Q: An arginine stands out on a helix near the start of the target, a pyridoxamine 5'-phosphate oxidase N-terminal domain-containing protein from candidate-phylum bacteria. The target reads: MDQKVLEFLRKERVCSLTTLLKDGTPHSAAMHFSHLGSPLAFYFSADKAGSKCEDLLDGIPKKAAVVVGFSEEEWITLQMEGKIQVVSDPQAVAEIKKIHYVKNPSSKEFESDPGTIFLEFTPTWWRYTDFNINPPTIVSSKNG

The starting binder is a nanobody: EVQLVESGGGLVQAGGSLRLSCVASGITIEYRLMAWYRQPPGNERDWVATIHDIIISYADSVKGRFTVSRDNAKNTLYLQMNSLEPEDTATYYCWDLGANIWGQGTLVTVSS

The two are predicted to dock like this:
């Protein structure tokens, strides 16, 4: 994972997450996120009754997309395609909480809510673009 | 074929120090979420500490006494244990989230 991409992810707290509803409709929401750098993964705290989770409760990975960086002030964006699923392993959830709530303290208010679940997004493709440089710097996952 | 191998355990008197090592093979530990757990004799495994990137978290019972670090060149995770107490007696394990794998453990015995 390129260091400039990791530095960008450490700084950013909000992304756009797109999931598919049961009828195939794309559903997008602004989400606080946390991440692992290796393997690359993204985590979200969500209410299991919310629309973004409509087709996720069977535990099967589903198609999703994530964008980080859409501020006109920074001119940096990360586009991602991949799979999203509910994190069901209680030990994994406990560990994810430790990193997620440090990065996103406001999310901790919902920790004890019985509807609270964690989602894991695993990119299969991503592209980082930094427009502050001419020509723009582009780094992508490419296969392999 | 991912493996984690803990070492550095032994017998130490209360107030003493030990440094545990967890050597990884089959993965590169840099930026990974890894953790230390311990299992006191006759009890369940208890969480000790977690490291991810630049974020480190500790159980309340070890804060200020234990320090986690990693040496990426040696592919090794460390647990520095200071001011050891008899209640710290346990088999210590390292764990990697991404591979979901445990080491074999290293026994630490703290005598009064």

How should I read the trials?

A: Every structure and binding change here is a computed prediction, not an observation. Each trial alters the binder and is compared with the best design so far. Numbering is sequential along each chain, not an antibody scheme.

Q: Could Tyr31Lys, in CDR1, give the binder a tighter hold?

A: No, the predicted hold is looser, so Tyr31 stays. A flexible, positive chain replaces an aromatic ring, but neither design has a reliable placement, so contacts cannot explain the loss.

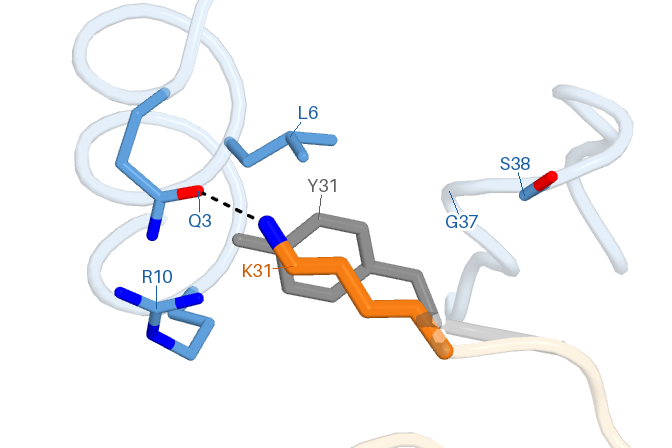
Tyr31Lys, with the old side chain gray, the new one orange, and target Gln3, Leu6, Arg10, Gly37 and Ser38 blue. In every panel, a dashed line is a polar contact in that particular model; the discussion ignores those that don't recur across predictions.

Q: Does Arg32Tyr/Leu33Lys/Trp95Arg, spanning CDR1 and CDR3, bind less well than the starting design?

A: Yes, it is predicted to bind less well and is dropped. Two hydrophobic side chains become charged and an arginine becomes aromatic, but the pose remains uncertain and no single change can be blamed.

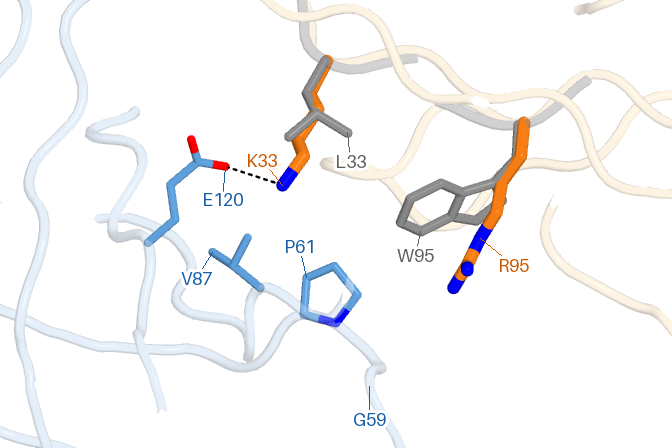
Leu33Lys and Trp95Arg with target Gly59, Pro61, Val87 and Glu120, the old binder laid onto the new pose.

Q: What happens to binding with Leu33Gln alone?

A: It likely goes down, so Leu33 stays. This position may prefer a hydrophobic side chain to a polar amide, though no dependable pose supports that inference.

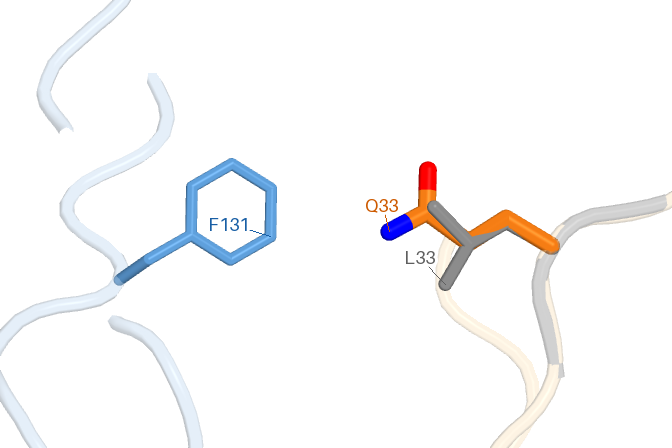
Leu33Gln with target Phe131, the old binder laid onto the new pose.

Q: True or false: Asn100Lys, in CDR3, makes a weaker binder.

A: False, it is predicted to bind far more strongly and becomes the best design so far. The binder now settles into a defined pose, with Lys100 against target Asp89. A positive side chain plausibly suits that acidic loop residue, although no salt bridge is modelled.

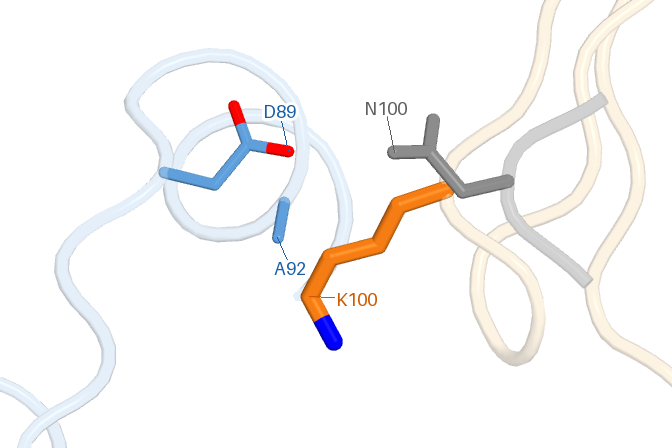
Asn100Lys with target Asp89 and Ala92.

Q: Could Arg32Lys/Leu33Met/Gly98Asp tighten the hold?

A: No, the computed hold is far looser, and the changes are discarded. Beforehand, Arg32 rests on target Ser38 and Leu33 on target Leu36, Glu95 and Ile99, while CDR3's Gly98 grazes target Pro39. Afterward, no pose is trustworthy. Aspartate may fit poorly in glycine's place, but this trial cannot separate the changes.

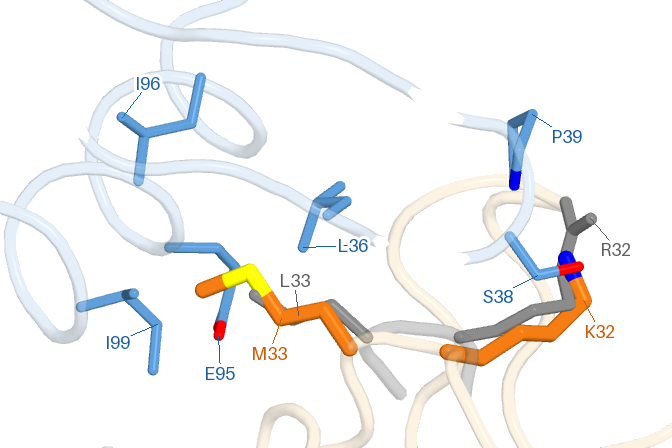
Leu33Met and Arg32Lys with target Leu36, Ser38, Glu95 and Ile99.

Q: Does Thr28Leu/Ile55Phe/Leu97Phe, one change in each CDR, bind less well than the best design so far?

A: No, it is predicted to bind better, and all three carry forward. Thr28 brushes target Ser38, whereas Leu28 has no lasting contact. Ile55 has none either, but Phe55 reaches target Arg10, Ile99, Val102 and Lys103. Phe97 keeps leucine's contacts with target Leu36 and Ala92, trading Tyr43 for Glu95 and Ile96.

Binder Tyr31 gains backbone hydrogen bonds to target Gly37 and Ser38, and binder Arg32 bonds to Ser38, while bonds to target Gln3 and Gln91 disappear. Covering more hydrophobic helix surface may help, but no change earns the credit alone.

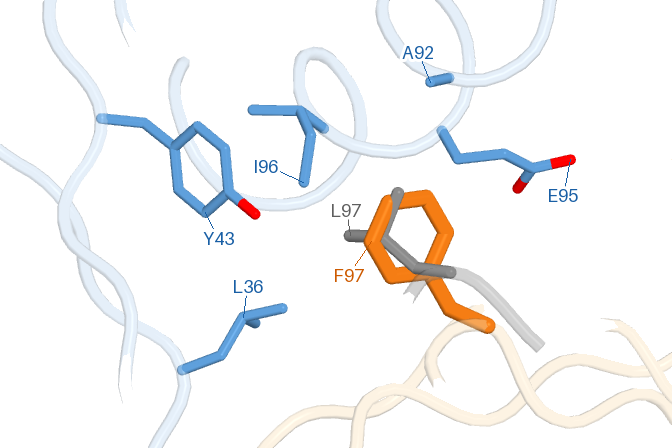
Leu97Phe with target Leu36, Tyr43, Ala92, Glu95 and Ile96.

Q: What happens to binding with Leu33Thr/His52Trp/Trp95Tyr?

A: It is predicted to fall sharply, so none of the changes is kept. His52, in CDR2, hydrogen-bonds to the target backbone at His35 and Gly37 and, like binder Leu33, touches target Leu36 and Ile99. Binder Trp95 lies against target Glu95. The variant has no reliable placement; perhaps tryptophan is too bulky at 52, though shrinking the other two could also matter.

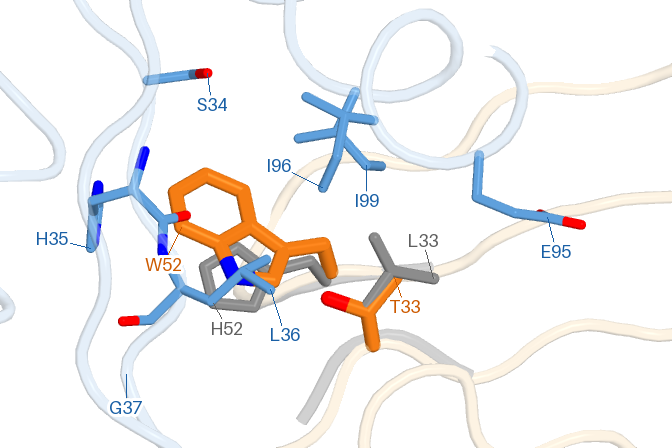
His52Trp and Leu33Thr with target His35, Leu36, Gly37 and Ile99, the variant laid onto the earlier pose.

Q: True or false: Ser57Leu, in CDR2, weakens the binder.

A: True, predicted binding weakens, and the change is set aside. Ser57 hydrogen-bonds to the backbone of target Lys98; leucine, lacking a hydroxyl, leans on Lys98 and Val102 instead. The binder also loses bonds from Tyr31 to target Gly37 and from Arg32 to target Ser38, while gaining others to target Gln3, Gln91 and Glu95. Here the exchange apparently does not pay.

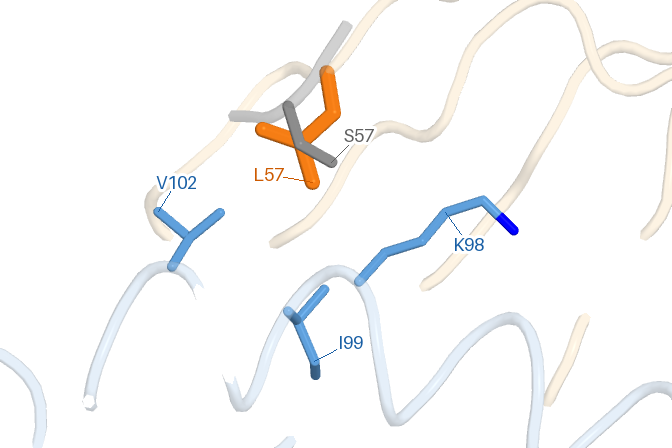
Ser57Leu with target Lys98, Ile99 and Val102.

Q: Could Leu28Thr, restoring the original CDR1 residue, tighten the hold?

A: No, the modelled hold stays similar, and Leu28 remains. Neither side chain touches the target consistently, which suggests that the earlier gain comes from position 55, 97 or both.

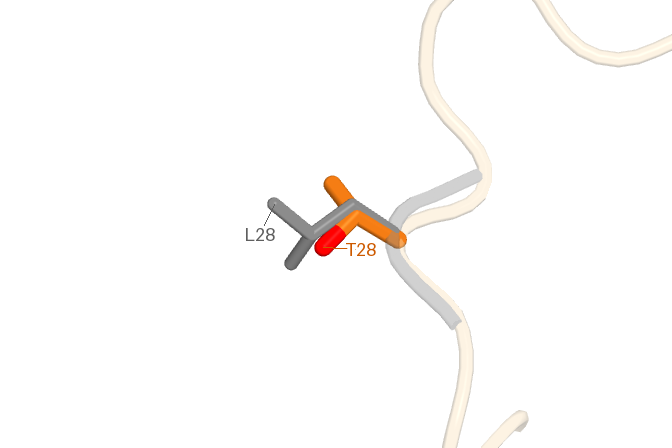
Leu28Thr, with no target residue close enough to draw.

Q: Does Ser57Ile bind less well than the best design so far?

A: Yes, it is expected to bind less well and is dropped. Like leucine, isoleucine swaps the backbone hydrogen bond for packing against target Lys98 and Val102, with the same shifts elsewhere. Moving the side chain's branch point seems to solve nothing.

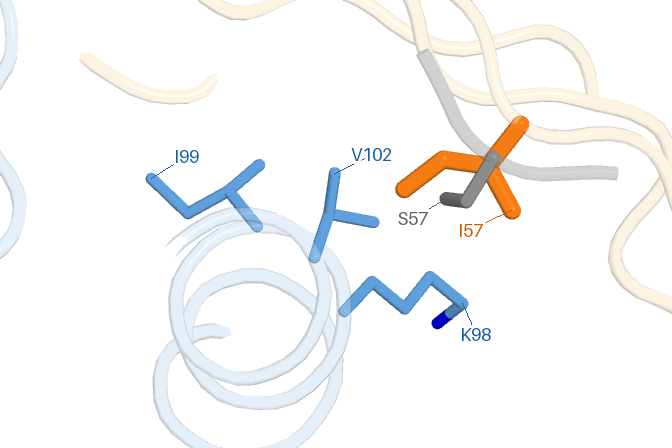
Ser57Ile with target Lys98, Ile99 and Val102.

Q: What happens to binding with Asp53Ser/Phe55Tyr/Ile56Thr, all in CDR2?

A: It is expected to drop steeply, and the changes are rejected. Asp53 forms a salt bridge with target Arg10, Phe55 covers a patch including target Ile99 and Val102, and Ile56 skims Val102. The variant has no convincing pose. Losing the charge pair or bringing hydroxyls to a hydrophobic patch could each be responsible.

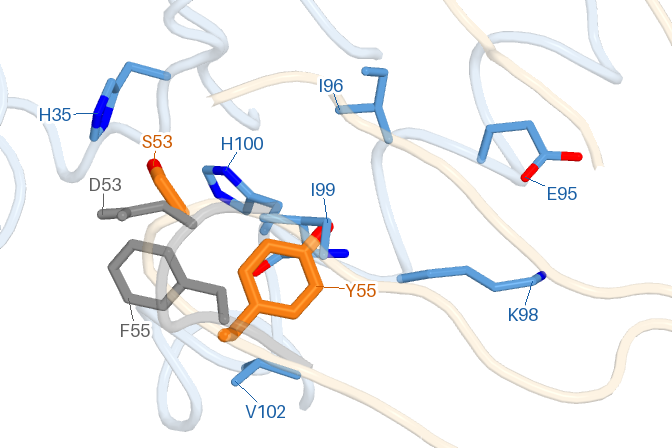
Phe55Tyr and Asp53Ser with target His35, Lys98, Ile99 and Val102, the variant laid onto the earlier pose.

Q: True or false: Arg32Lys/Leu33Met/Ser57Asn makes a weaker binder.

A: True, it is computed to be weaker and is not kept. Lys32 still touches target Ser38 but lacks arginine's hydrogen bond. Met33 adds contact with target Glu95, and Asn57 keeps the bond to target Lys98 while reaching Val102. The binder's framework Tyr37 loses its bond to Glu95. The lost bonds may outweigh the extra packing.

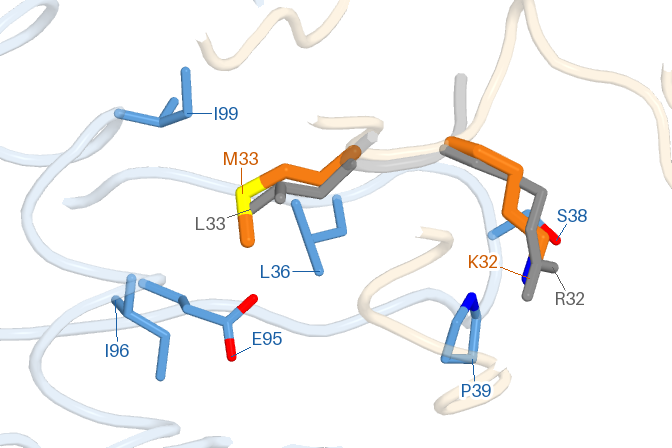
Leu33Met and Arg32Lys with target Leu36, Ser38, Glu95 and Ile99.

Q: Could Phe55Ile/Phe97Leu/Lys100Asn, three returns to starting residues, give a tighter hold?

A: No, the predicted hold is far looser, so all are dropped. Ile55 keeps only target Ile99 and Val102, and Leu97 only target Ala92. Position 100 trades a faint touch on Ala92 for one on target Asp89. Despite some new contacts elsewhere, reduced packing and the lost positive charge may both contribute.

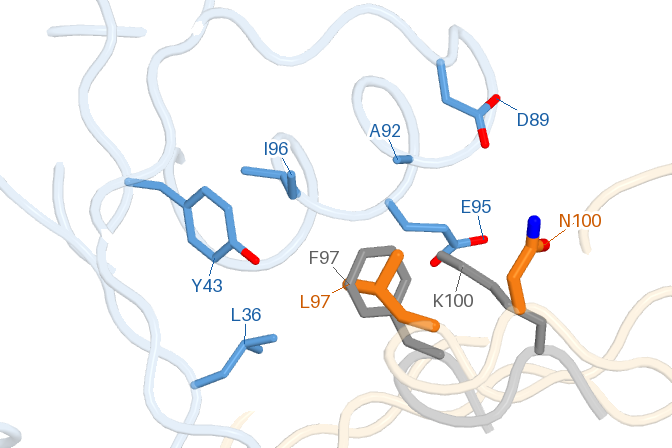
Phe97Leu and Lys100Asn with target Leu36, Asp89, Ala92, Glu95 and Ile96.

Q: Does Tyr31His/Phe97Leu bind less well than the best design so far?

A: Yes, far less well in the prediction, so it is discarded. His31 keeps tyrosine's packing on target Leu6 and Gly37 and bonds to Gln3, but loses the backbone bond to Gly37. Leu97 gives up target Glu95. Binder His52 also loses its bond to Gly37 and its packing on target His35 and Leu36. A poorer fit along that stretch may be the cause, but neither change is isolated.

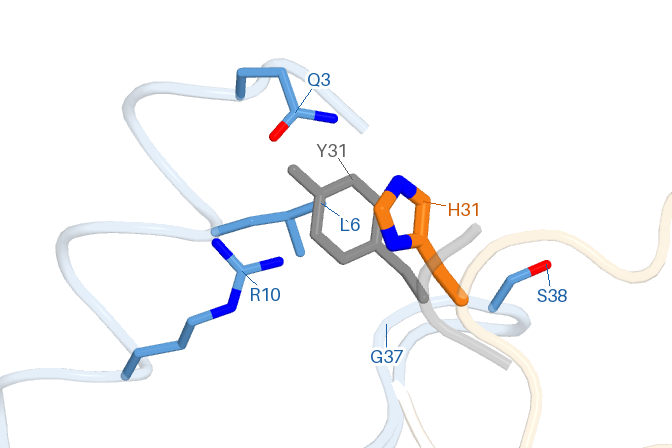
Tyr31His with target Gln3, Leu6, Arg10, Gly37 and Ser38.

Q: What happens to binding with Ser57Glu?

A: Modelled binding goes far down, and the change is rejected. Glutamate loses serine's bond to target Lys98, forms no salt bridge with it, and only grazes Val102. Binder Tyr31 and Arg32 lose their hydrogen bonds to the target's Gly37–Ser38 loop. An unpaired negative charge may be costly here.

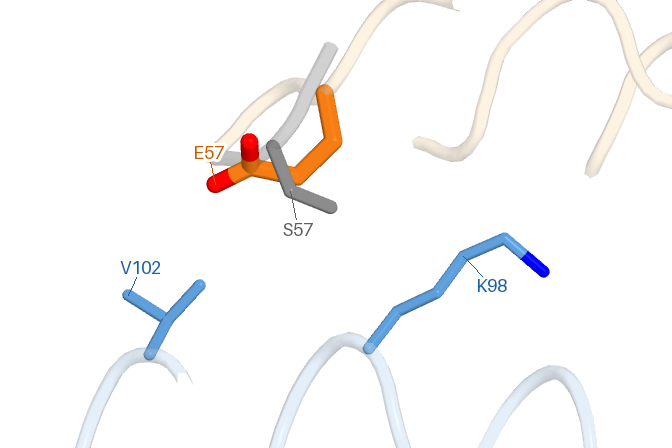
Ser57Glu with target Lys98 and Val102.

Q: True or false: Ser57Leu/Phe97Leu weakens the binder.

A: False, it is predicted to bind more strongly, and both changes are kept. Leu57 replaces the hydrogen bond to target Lys98 with packing. Leu97 releases target Glu95 but keeps Leu36, Ala92 and Ile96. Binder Tyr31 and Tyr37 gain bonds to target Gln3 and Gln91 respectively, while Arg32 loses its bond to target Ser38.

Since Ser57Leu alone is predicted to hurt, Phe97Leu makes the difference in this pairing. The smaller residue may let the binder accommodate Leu57 without losing Tyr31's backbone bond to target Gly37.

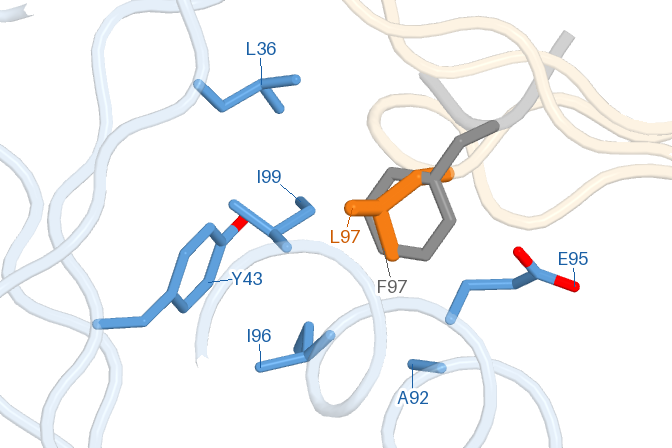
Phe97Leu with target Leu36, Tyr43, Ala92, Glu95, Ile96 and Ile99.

Q: Which design is best overall?

A: The one carrying Thr28Leu/Ile55Phe/Ser57Leu/Asn100Lys, predicted to bind far better than the start, with a confidently modelled interface: EVQLVESGGGLVQAGGSLRLSCVASGILIEYRLMAWYRQPPGNERDWVATIHDIFILYADSVKGRFTVSRDNAKNTLYLQMNSLEPEDTATYYCWDLGAKIWGQGTLVTVSS

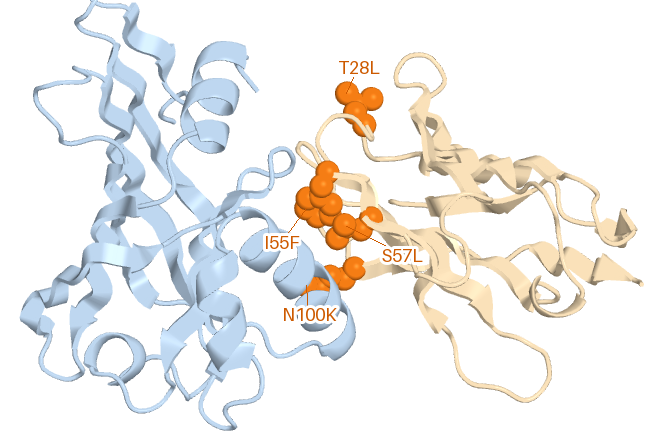
The final complex, with the target pale blue, the binder pale orange, and side chains that differ from the start as orange spheres.

Q: What does this target want from a binder?

A: The predictions favor hydrophobic cover along the target helix from Gln91 to Val102, supplied by binder Leu33, Phe55, Leu57, Trp95 and Leu97, with framework Trp47 and Trp102. They favor polar anchors around it: aromatic Tyr31 bonding to target Gln3, Gly37 and Ser38, binder His52 to the backbone of target His35, acidic Asp53 to target Arg10, and the hydroxyl-bearing Tyr37 and Thr50 to target Glu95. Lysine at binder position 100 brings a large predicted gain that the final contacts do not explain, while position 28 accepts leucine or threonine.

The predictions disfavor lysine at 31, glutamine at 33, glutamate at 57, and the combined changes that remove Tyr31, His52 or Asp53. They also favor choosing positions 57 and 97 together: Leu57 is a loss alongside Phe97 but part of a gain alongside Leu97.